Biochemist: The target is a bacterial PCRF domain-containing protein: MAAPATVARRIDASLRDLEAEVSFLPQLAAYWPEESETAQVSYMLEWDELMDRLRGLERDYRSGQMTSEQAERYRALLRKLEEALPIIERLGLTRPPVTLQP
The starting antibody Fv, with heavy (HC) and light (LC) chains each numbered sequentially, is: VH: QVQLQESGPGLVAPSQSLSITCTVSGFSLTSHVINWVRQPPGKGLEWLGMIYGGGLTAYNSALKSRLSISKDNSKSQVFLKMNSLHTDDTARYYCARRLFNSFEYWGQGTTVTVSS VL: DIVLTQSPASLSASVGETVTITCRASGNSWSIYAWYQQKQGKSPQLLVYYAERLRDGVPSRFSGSGSGTQYSLKINSLQPDDFGSYYCQHVRNDLFTFGGGTKLEIK

Here is the predicted structure of the unmutated complex.
């Protein structure tokens, strides 16, 4: 059963932001050694916030709050996250706190 | 809903100090970076500085000696102070929340006129 | 400090035309780019981030591109709502700089 419009917009926004940041990780890895410590810590904190939103997406997925299109985007996102694990680990970013192979 | 709103003095005399408050809602200041940007009338955008979730600050090097950014996390407020004003500091002042490497959420801005 | 040179500073164009705005950084360091639209009397709005990704709700006739120190915003088939000012922005080490802006006016 699809969620109300407010919840649907939150799901779309979280998918959008996660998709963008995960796609950027290879470029970030190239710049990372040249970033200041303050910039690195700031990115890590924003990444942690993004990981909290990812926990929310997992709950939305398991509870049937996603449309078919959103669920397919979510599954594709999980595959991209799994592929990015080596970069995430190397940069010291929080590992995705969800099941990557649902 | 993420919202930011600036509140400032409107008119200030030269050589005095400017104080502007950015009040935020819909998120915590402890986990987000707030930036200040100004725009003189008919001119472009100028980044002024930022305050991190942990309280560290960074500033536009050209203005650093006159700027101070601070916050009160419990009141959801960020403060911009600028000393030694002159008429070139007349501008609309914005606060904005950073989304990683860009500014997705902006306040409406508040106009400050520096005039005798 | 990095200087962003944005060109042209102003541009007159007709509805239906295609325009391109450019942004060039001084120096040889890496940078991350975004583009903003500002309609008269309003706050800036993010259009493009990470050089080429459109924010949700931005029409596909907008596109960002570029690499190294030179980046472009292209607007195909101009609409009346597209007139206003456009700014590029870059960031390095959490230090932000805006280009000088491009005022896009109806011819």
């Amino acid at each position: 059963m699809a969620a109300p419009a407010t919840v649907a917009r939150r799901i779309d926004a979280s998918l959008r932001d996660l998709e963008a940041e995960v796609s950027f990780l290879p470029q970030l890895a190239a710049y990372w050694p040249e970033e200041s410590e303050t910039a690195q810590v700031s990115y890590m904190l924003e990444w942690d916030e993004l990981m909290d939103r990812l926990r929310g997406l997992e709950r939305d997925y398991r509870s049937g709050q996603m449309t078919s299109e959103q669920a397919e985007r979510y599954r594709a996102l999980l595959r991209k996250l799994e592929e990015a694990l080596p970069i995430i680990e190397r940069l010291g970013l929080t590992r995705p706190p969800v099941t990557l192979q649902p | 809903q993420v919202q930011l709103q600036e509140s400032g003095p409107g008119l200030v005399a030269p050589s005095q100090s400017l104080s502007i408050t950015c009040t935020v809602s819909g998120f915590s200041l402890t986990s987000h970076v707030i930036n200040w940007v100004r725009q003189p009338p008919g001119k472009g955008l100028e980044w002024l500085g930022m305050i991190y979730g942990g309280g560290l600050t960074a500033y536009n090097s050209a203005l650093k000696s006159r700027l101070s950014i601070s916050k009160d996390n419990s009141k959801s407020q960020v403060f911009l102070k600028m000393n030694s004003l002159h008429t070139d500091d007349t501008a609309r002042y914005y606060c904005a929340r950073r989304l990683f490497n860009s500014f997705e959420y902006w306040g409406q801005g508040t106009t400050v006129t520096v005039s005798s | 400090d990095i200087v962003l040179t944005q060109s042209p500073a102003s541009l007159s164009a007709s509805v239906g035309e295609t325009v391109t705005i450019t942004c060039r950084a001084s120096g040889n360091s890496w940078s991350i780019y975004a583009w903003y639209q500002q309609k008269q009397g309003k706050s800036p709005q993010l259009l493009v981030y990470y050089a080429e990704r459109l924010r949700d709700g931005v029409p596909s006739r907008f596109s960002g591109s570029g690499s190294g120190t030179q980046y472009s915003l292209k607007i195909n088939s101009l609409q009346p709502d597209d007139f206003g000012s456009y700014y590029c922005q870059h960031v390095r080490n959490d230090l932000f700089t805006f280009g000088g802006g491009t005022k896009l006016e109806i011819k």

Structural biologist: All structures and binding outcomes here are computer predictions, not measurements.

Biochemist: How would HC F100→R with LC Y49→W fare against the starting parent?

Structural biologist: Likely far worse. HC F100, in CDR-H3, nestles against target E21, Y43, E46, W47 and L50, while framework LC Y49 meets target A20. The variant has no reliable pose, perhaps because arginine suits that largely hydrophobic pocket poorly.

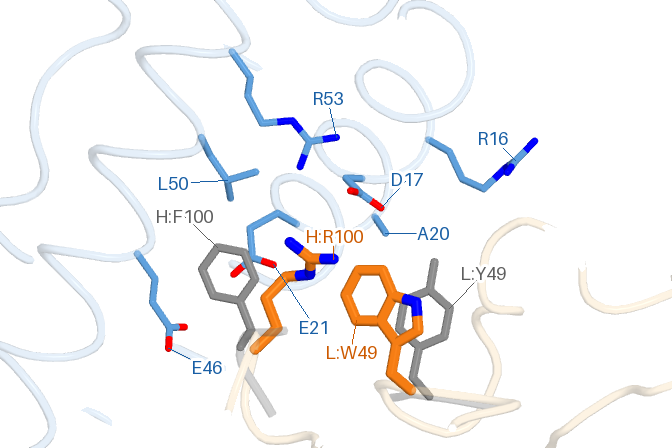
HC F100→R and LC Y49→W near target A20, E21, E46 and L50, with old side chains gray, new ones orange and target residues blue. Only one of the repeated predictions is pictured each time, with dashes for its possible hydrogen bonds; the text counts only contacts that most of the models share.

Biochemist: Your verdict on LC W30→A with LC R53→N?

Structural biologist: Much looser, by prediction. Position 30, in CDR-L1, loses target Y31, and position 53 now only grazes target A20. LC R92 picks up target Y31 and E35, apparently without compensating.

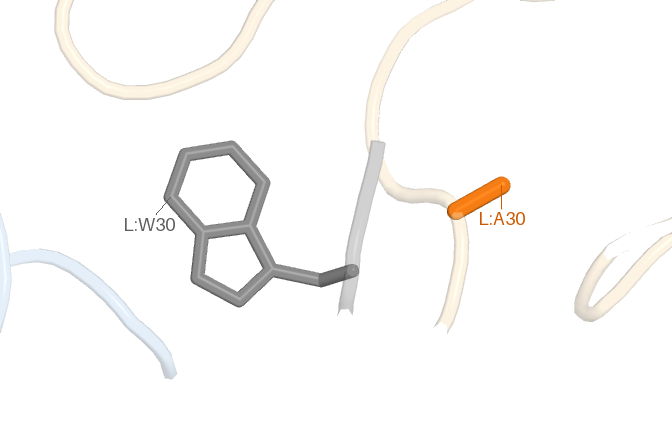
LC W30→A, with the old binder overlaid on the new pose.

Biochemist: Does HC S31→T with LC W30→G gain binding?

Structural biologist: No, a large loss is predicted. HC S31 only brushed target E49, and glycine removes the ring lying against target Y31. With no dependable pose, the cause is unclear.

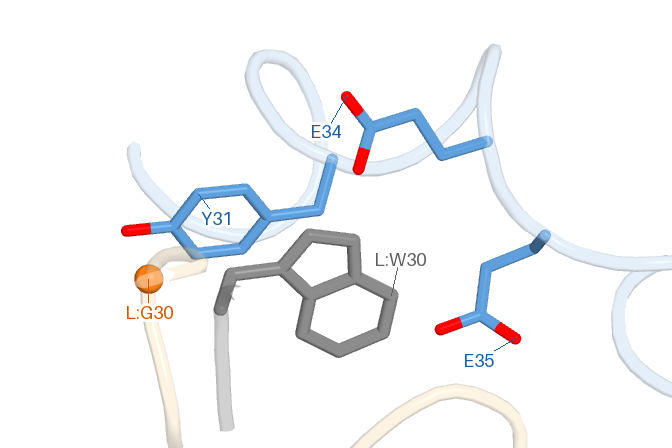
LC W30→G beside target Y31, E34 and E35.

Biochemist: How does HC R98→K with LC W30→G compare?

Structural biologist: It is predicted to outperform the parent, and replaces it. Lysine keeps the salt bridge to target E46 but drops the hydrogen bond to S42, and glycine scarcely reaches target Y31. The contacts don't explain the gain, but the tryptophan is evidently dispensable here.

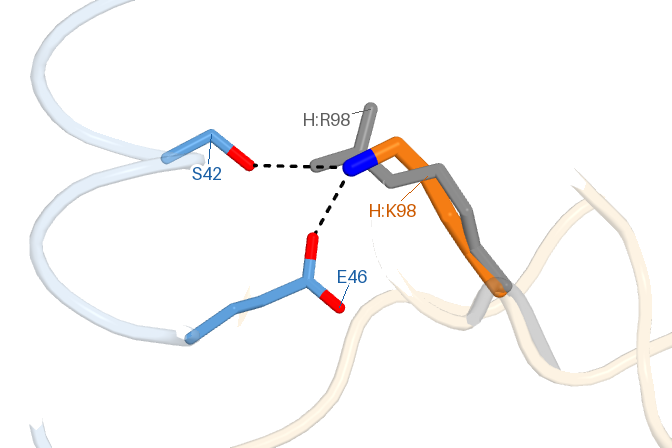
HC R98→K beside target S42 and E46.

Biochemist: What about HC G53→L, HC S102→R and LC S29→K?

Structural biologist: Likely better, and all three carry forward. None of these positions had a steady contact. Now HC L53 rests on target L45 and HC R102 pairs with target D17 and E21, although LC R55 loses its bridge to D17. LC K29 makes no lasting contact. Added hydrophobic packing and charge pairing plausibly both help.

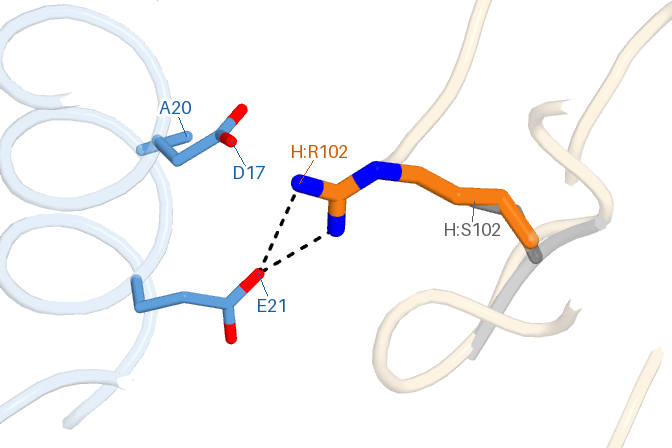
HC S102→R near target D17, A20 and E21.

Biochemist: Tighter or looser with HC L99→Y, HC F100→Y and LC I32→L?

Structural biologist: Looser, as modelled. HC Y99 gains packing on target D17 and a hydrogen bond to target R53, but HC R102 loses D17. HC Y100 adds a hydrogen bond to the target E46 backbone yet loses W47 and L50, suggesting its hydroxyl fits poorly. LC L32 keeps target F24 and Y31.

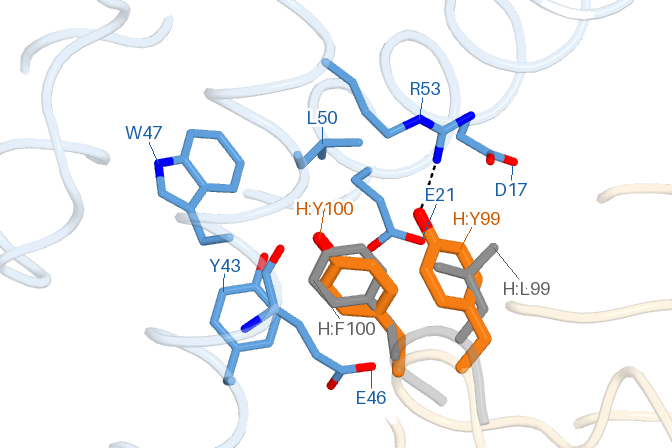
HC F100→Y and L99→Y among target D17, E21, W47, L50 and R53.

Biochemist: Is HC F100→L with LC Y50→E a gain?

Structural biologist: No, predicted binding falls sharply, with no credible pose. Leucine may underfill the pocket. LC Y50, in CDR-L2, touched target F24 and hydrogen-bonded to E21, which glutamate would probably repel.

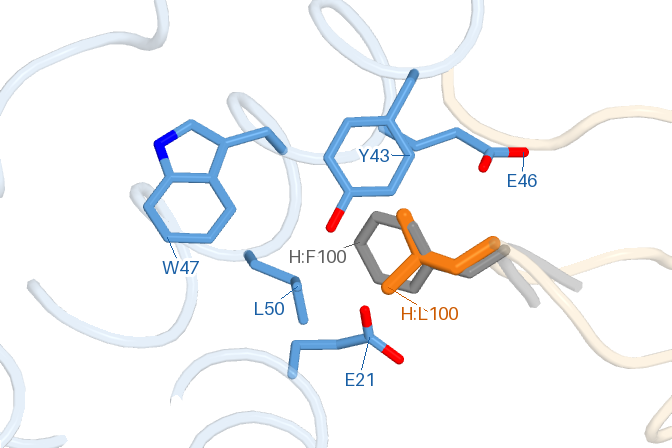
HC F100→L amid target E21, Y43, E46, W47 and L50.

Biochemist: Where does HC S31→N with LC Y49→W and LC D94→E stand?

Structural biologist: Far short of the parent in predicted affinity. HC N31 sits more closely on target E49, and the LC positions keep target A20 and A39, so contacts offer no explanation. Both variants with LC W49 fare badly, though neither isolates it.

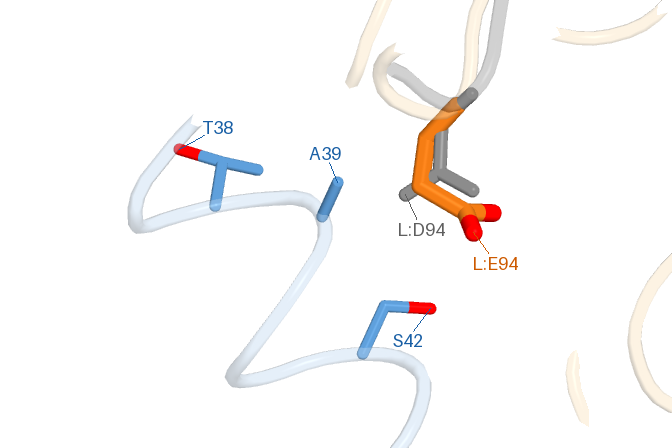
LC D94→E beside target T38, A39 and S42.

Biochemist: How would HC N101→F with LC I32→P do?

Structural biologist: Likely better, making it the new parent. Asparagine only skimmed target F24, whereas phenylalanine packs against F24 and Y43, plausibly completing an aromatic cluster. Proline retains target F24 and Y31 and may reshape CDR-L1, where the LC G30 backbone now hydrogen-bonds to target Q27. LC Y50 also gains target A20.

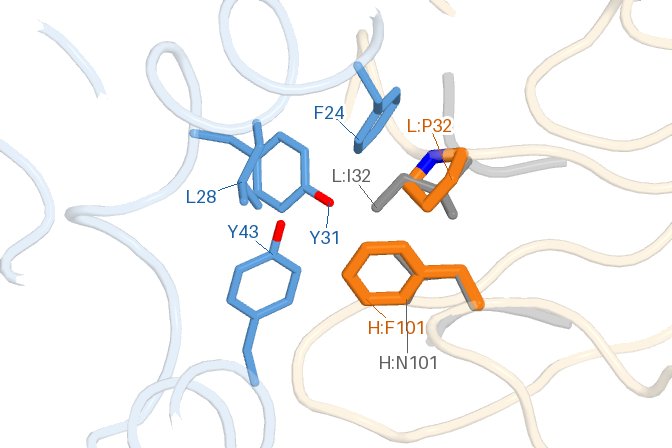
LC I32→P and HC N101→F among target F24, L28, Y31 and Y43.

Biochemist: Your call on HC L56→I, HC L99→V and LC Y50→N?

Structural biologist: Predicted looser. Both HC positions had only marginal contacts. Asparagine keeps the hydrogen bond to target E21 and contact with F24, but loses packing on A20 and E21, so the ring may matter. HC R102 also loses target D17.

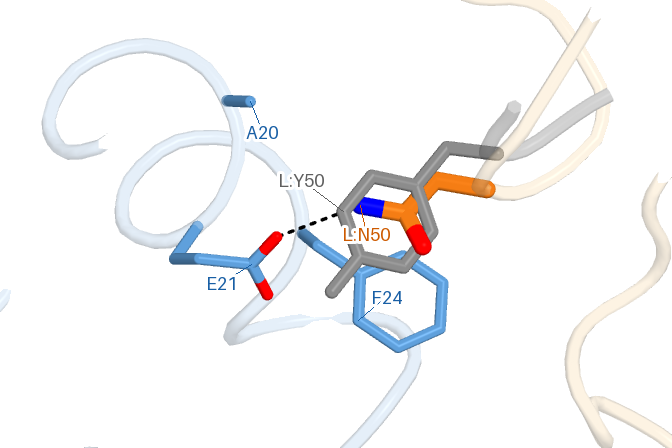
LC Y50→N beside target A20, E21 and F24.

Biochemist: Do HC K98→R, LC P32→Y and LC D94→W improve binding?

Structural biologist: No, they are expected to weaken it. Positions 98 and 32 keep their partners, and the CDR-L3 tryptophan extends from target A39 to S42 and Y43. However, LC G30 loses target Q27 and LC R92 loses target Y31, perhaps outweighing the added contacts.

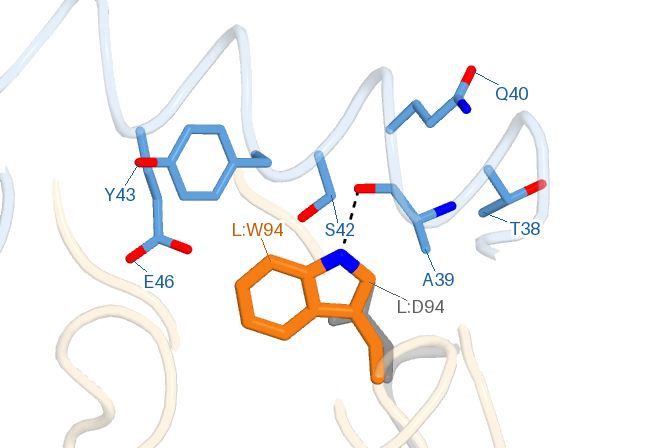
LC D94→W near target A39, S42 and Y43.

Biochemist: How does HC S31→K with LC Y49→V compare?

Structural biologist: It closely matches the parent in prediction, so the parent stays. Lysine forms no salt bridge with target E49, and valine loses target A20. A new bridge from HC E104 to target R16 may offset that.

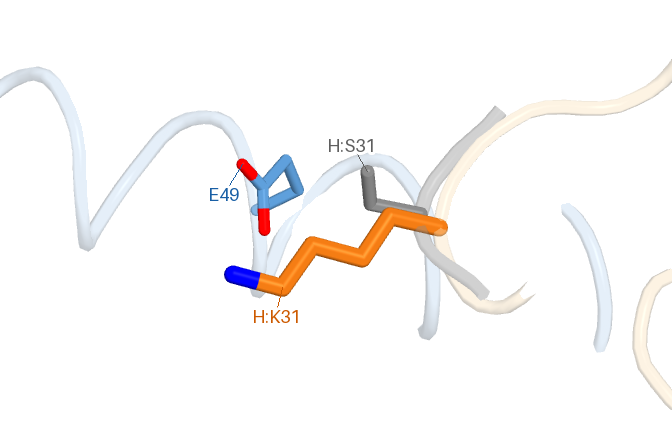
HC S31→K beside target E49.

Biochemist: What would HC L99→I with LC D56→H do?

Structural biologist: Likely finish level, leaving the parent in place. Isoleucine, like leucine, hardly reaches target D17 and E46. Histidine still lies against target R16 without the salt bridge, which therefore seems dispensable.

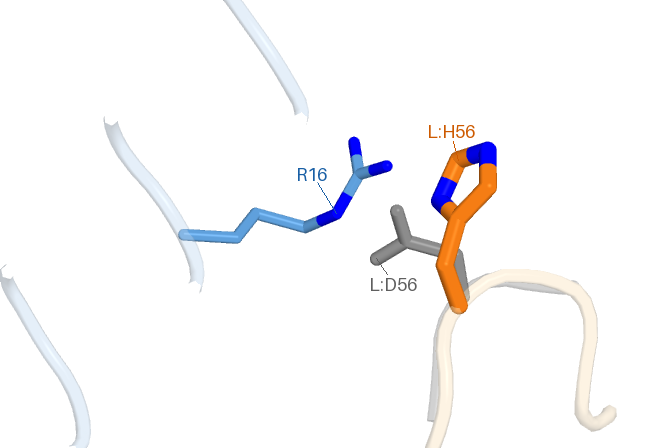
LC D56→H beside target R16.

Biochemist: And the verdict on HC R102→H with LC S31→R?

Structural biologist: About the same in the model, so neither is kept. Histidine gives up the bridges to target D17 and E21, while LC R31 meets target Y31 and bridges E34 and E35. LC R92 loses Y31 and E34, so gains and losses may cancel.

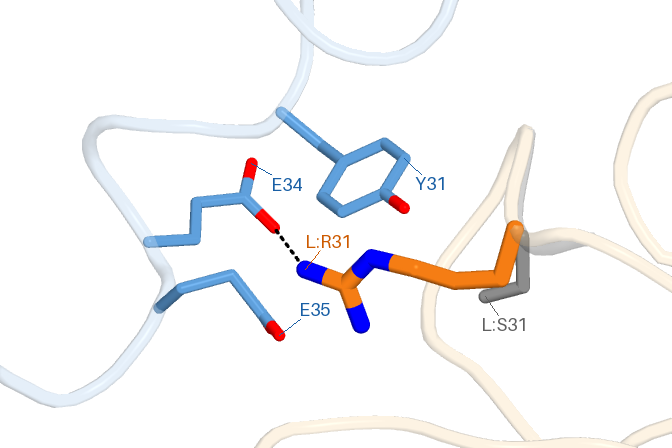
LC S31→R near target Y31, E34 and E35.

Biochemist: Does HC F100→H with LC N93→G gain binding?

Structural biologist: No, the computed loss is large. Histidine adds hydrogen bonds to target E21 and the Y43 backbone but loses W47 and L50. Glycine trades the target's E35–S36 loop for a backbone bond to Y31. Polar contacts seem a poor substitute for the lost packing.

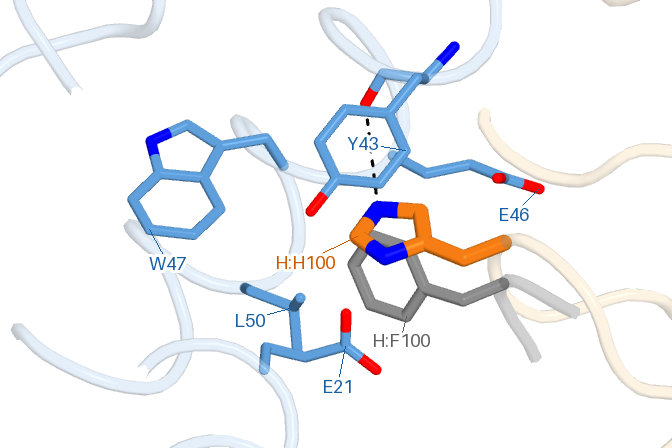
HC F100→H amid target E21, Y43, E46, W47 and L50.

Biochemist: How does HC F100→W with LC N93→Q rank?

Structural biologist: Far below the parent in predicted affinity. Tryptophan keeps target L50 but loses W47, possibly being too bulky. Glutamine shifts its hydrogen bond from the target S36 backbone to that of E34, and HC R102 loses target D17.

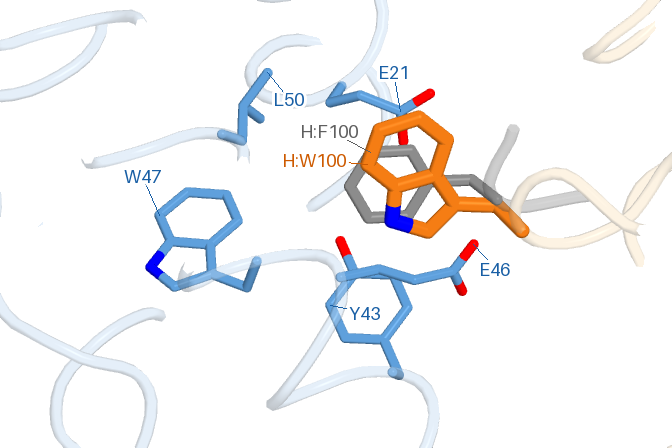
HC F100→W amid target E21, Y43, E46, W47 and L50.

Biochemist: Which design is best overall?

Structural biologist: The one carrying HC G53→L, R98→K, N101→F and S102→R with LC S29→K, W30→G and I32→P. It has a confidently modelled interface and is predicted to bind far better than the start: VH: QVQLQESGPGLVAPSQSLSITCTVSGFSLTSHVINWVRQPPGKGLEWLGMIYLGGLTAYNSALKSRLSISKDNSKSQVFLKMNSLHTDDTARYYCARKLFFRFEYWGQGTTVTVSS VL: DIVLTQSPASLSASVGETVTITCRASGNKGSPYAWYQQKQGKSPQLLVYYAERLRDGVPSRFSGSGSGTQYSLKINSLQPDDFGSYYCQHVRNDLFTFGGGTKLEIK

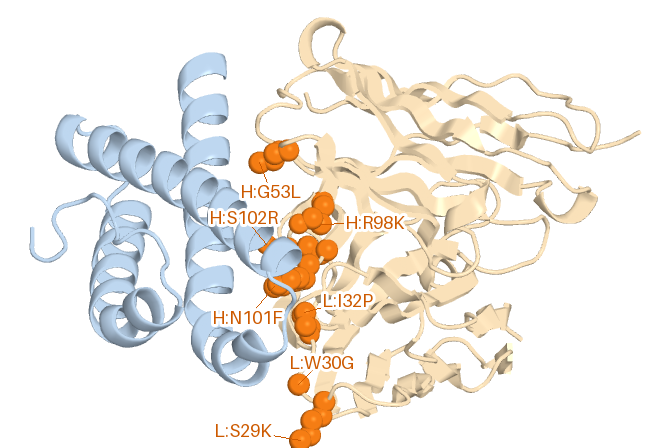
The final complex, target pale blue and binder pale orange, with changed side chains as orange spheres.

Biochemist: What does this target want from a binder?

Structural biologist: The predictions favor aromatic packing on its helices: HC F100 against target Y43, W47 and L50, HC F101 against F24 and Y43, and LC Y50 across A20, E21 and F24. Around these, they favor hydrophobic HC L53 on target L45, compact LC G30 and P32 near target Q27 and Y31, and LC N93 hydrogen-bonding to the target's E35–S36 loop. Positive side chains suit the acidic patches, with HC K98 at target E46 and HC R102 at D17 and E21.

They argue against replacing HC F100, LC Y50 or LC N93, and against tryptophan at LC 49 or 94. Every variant combines edits, however, so each single-position preference remains an inference.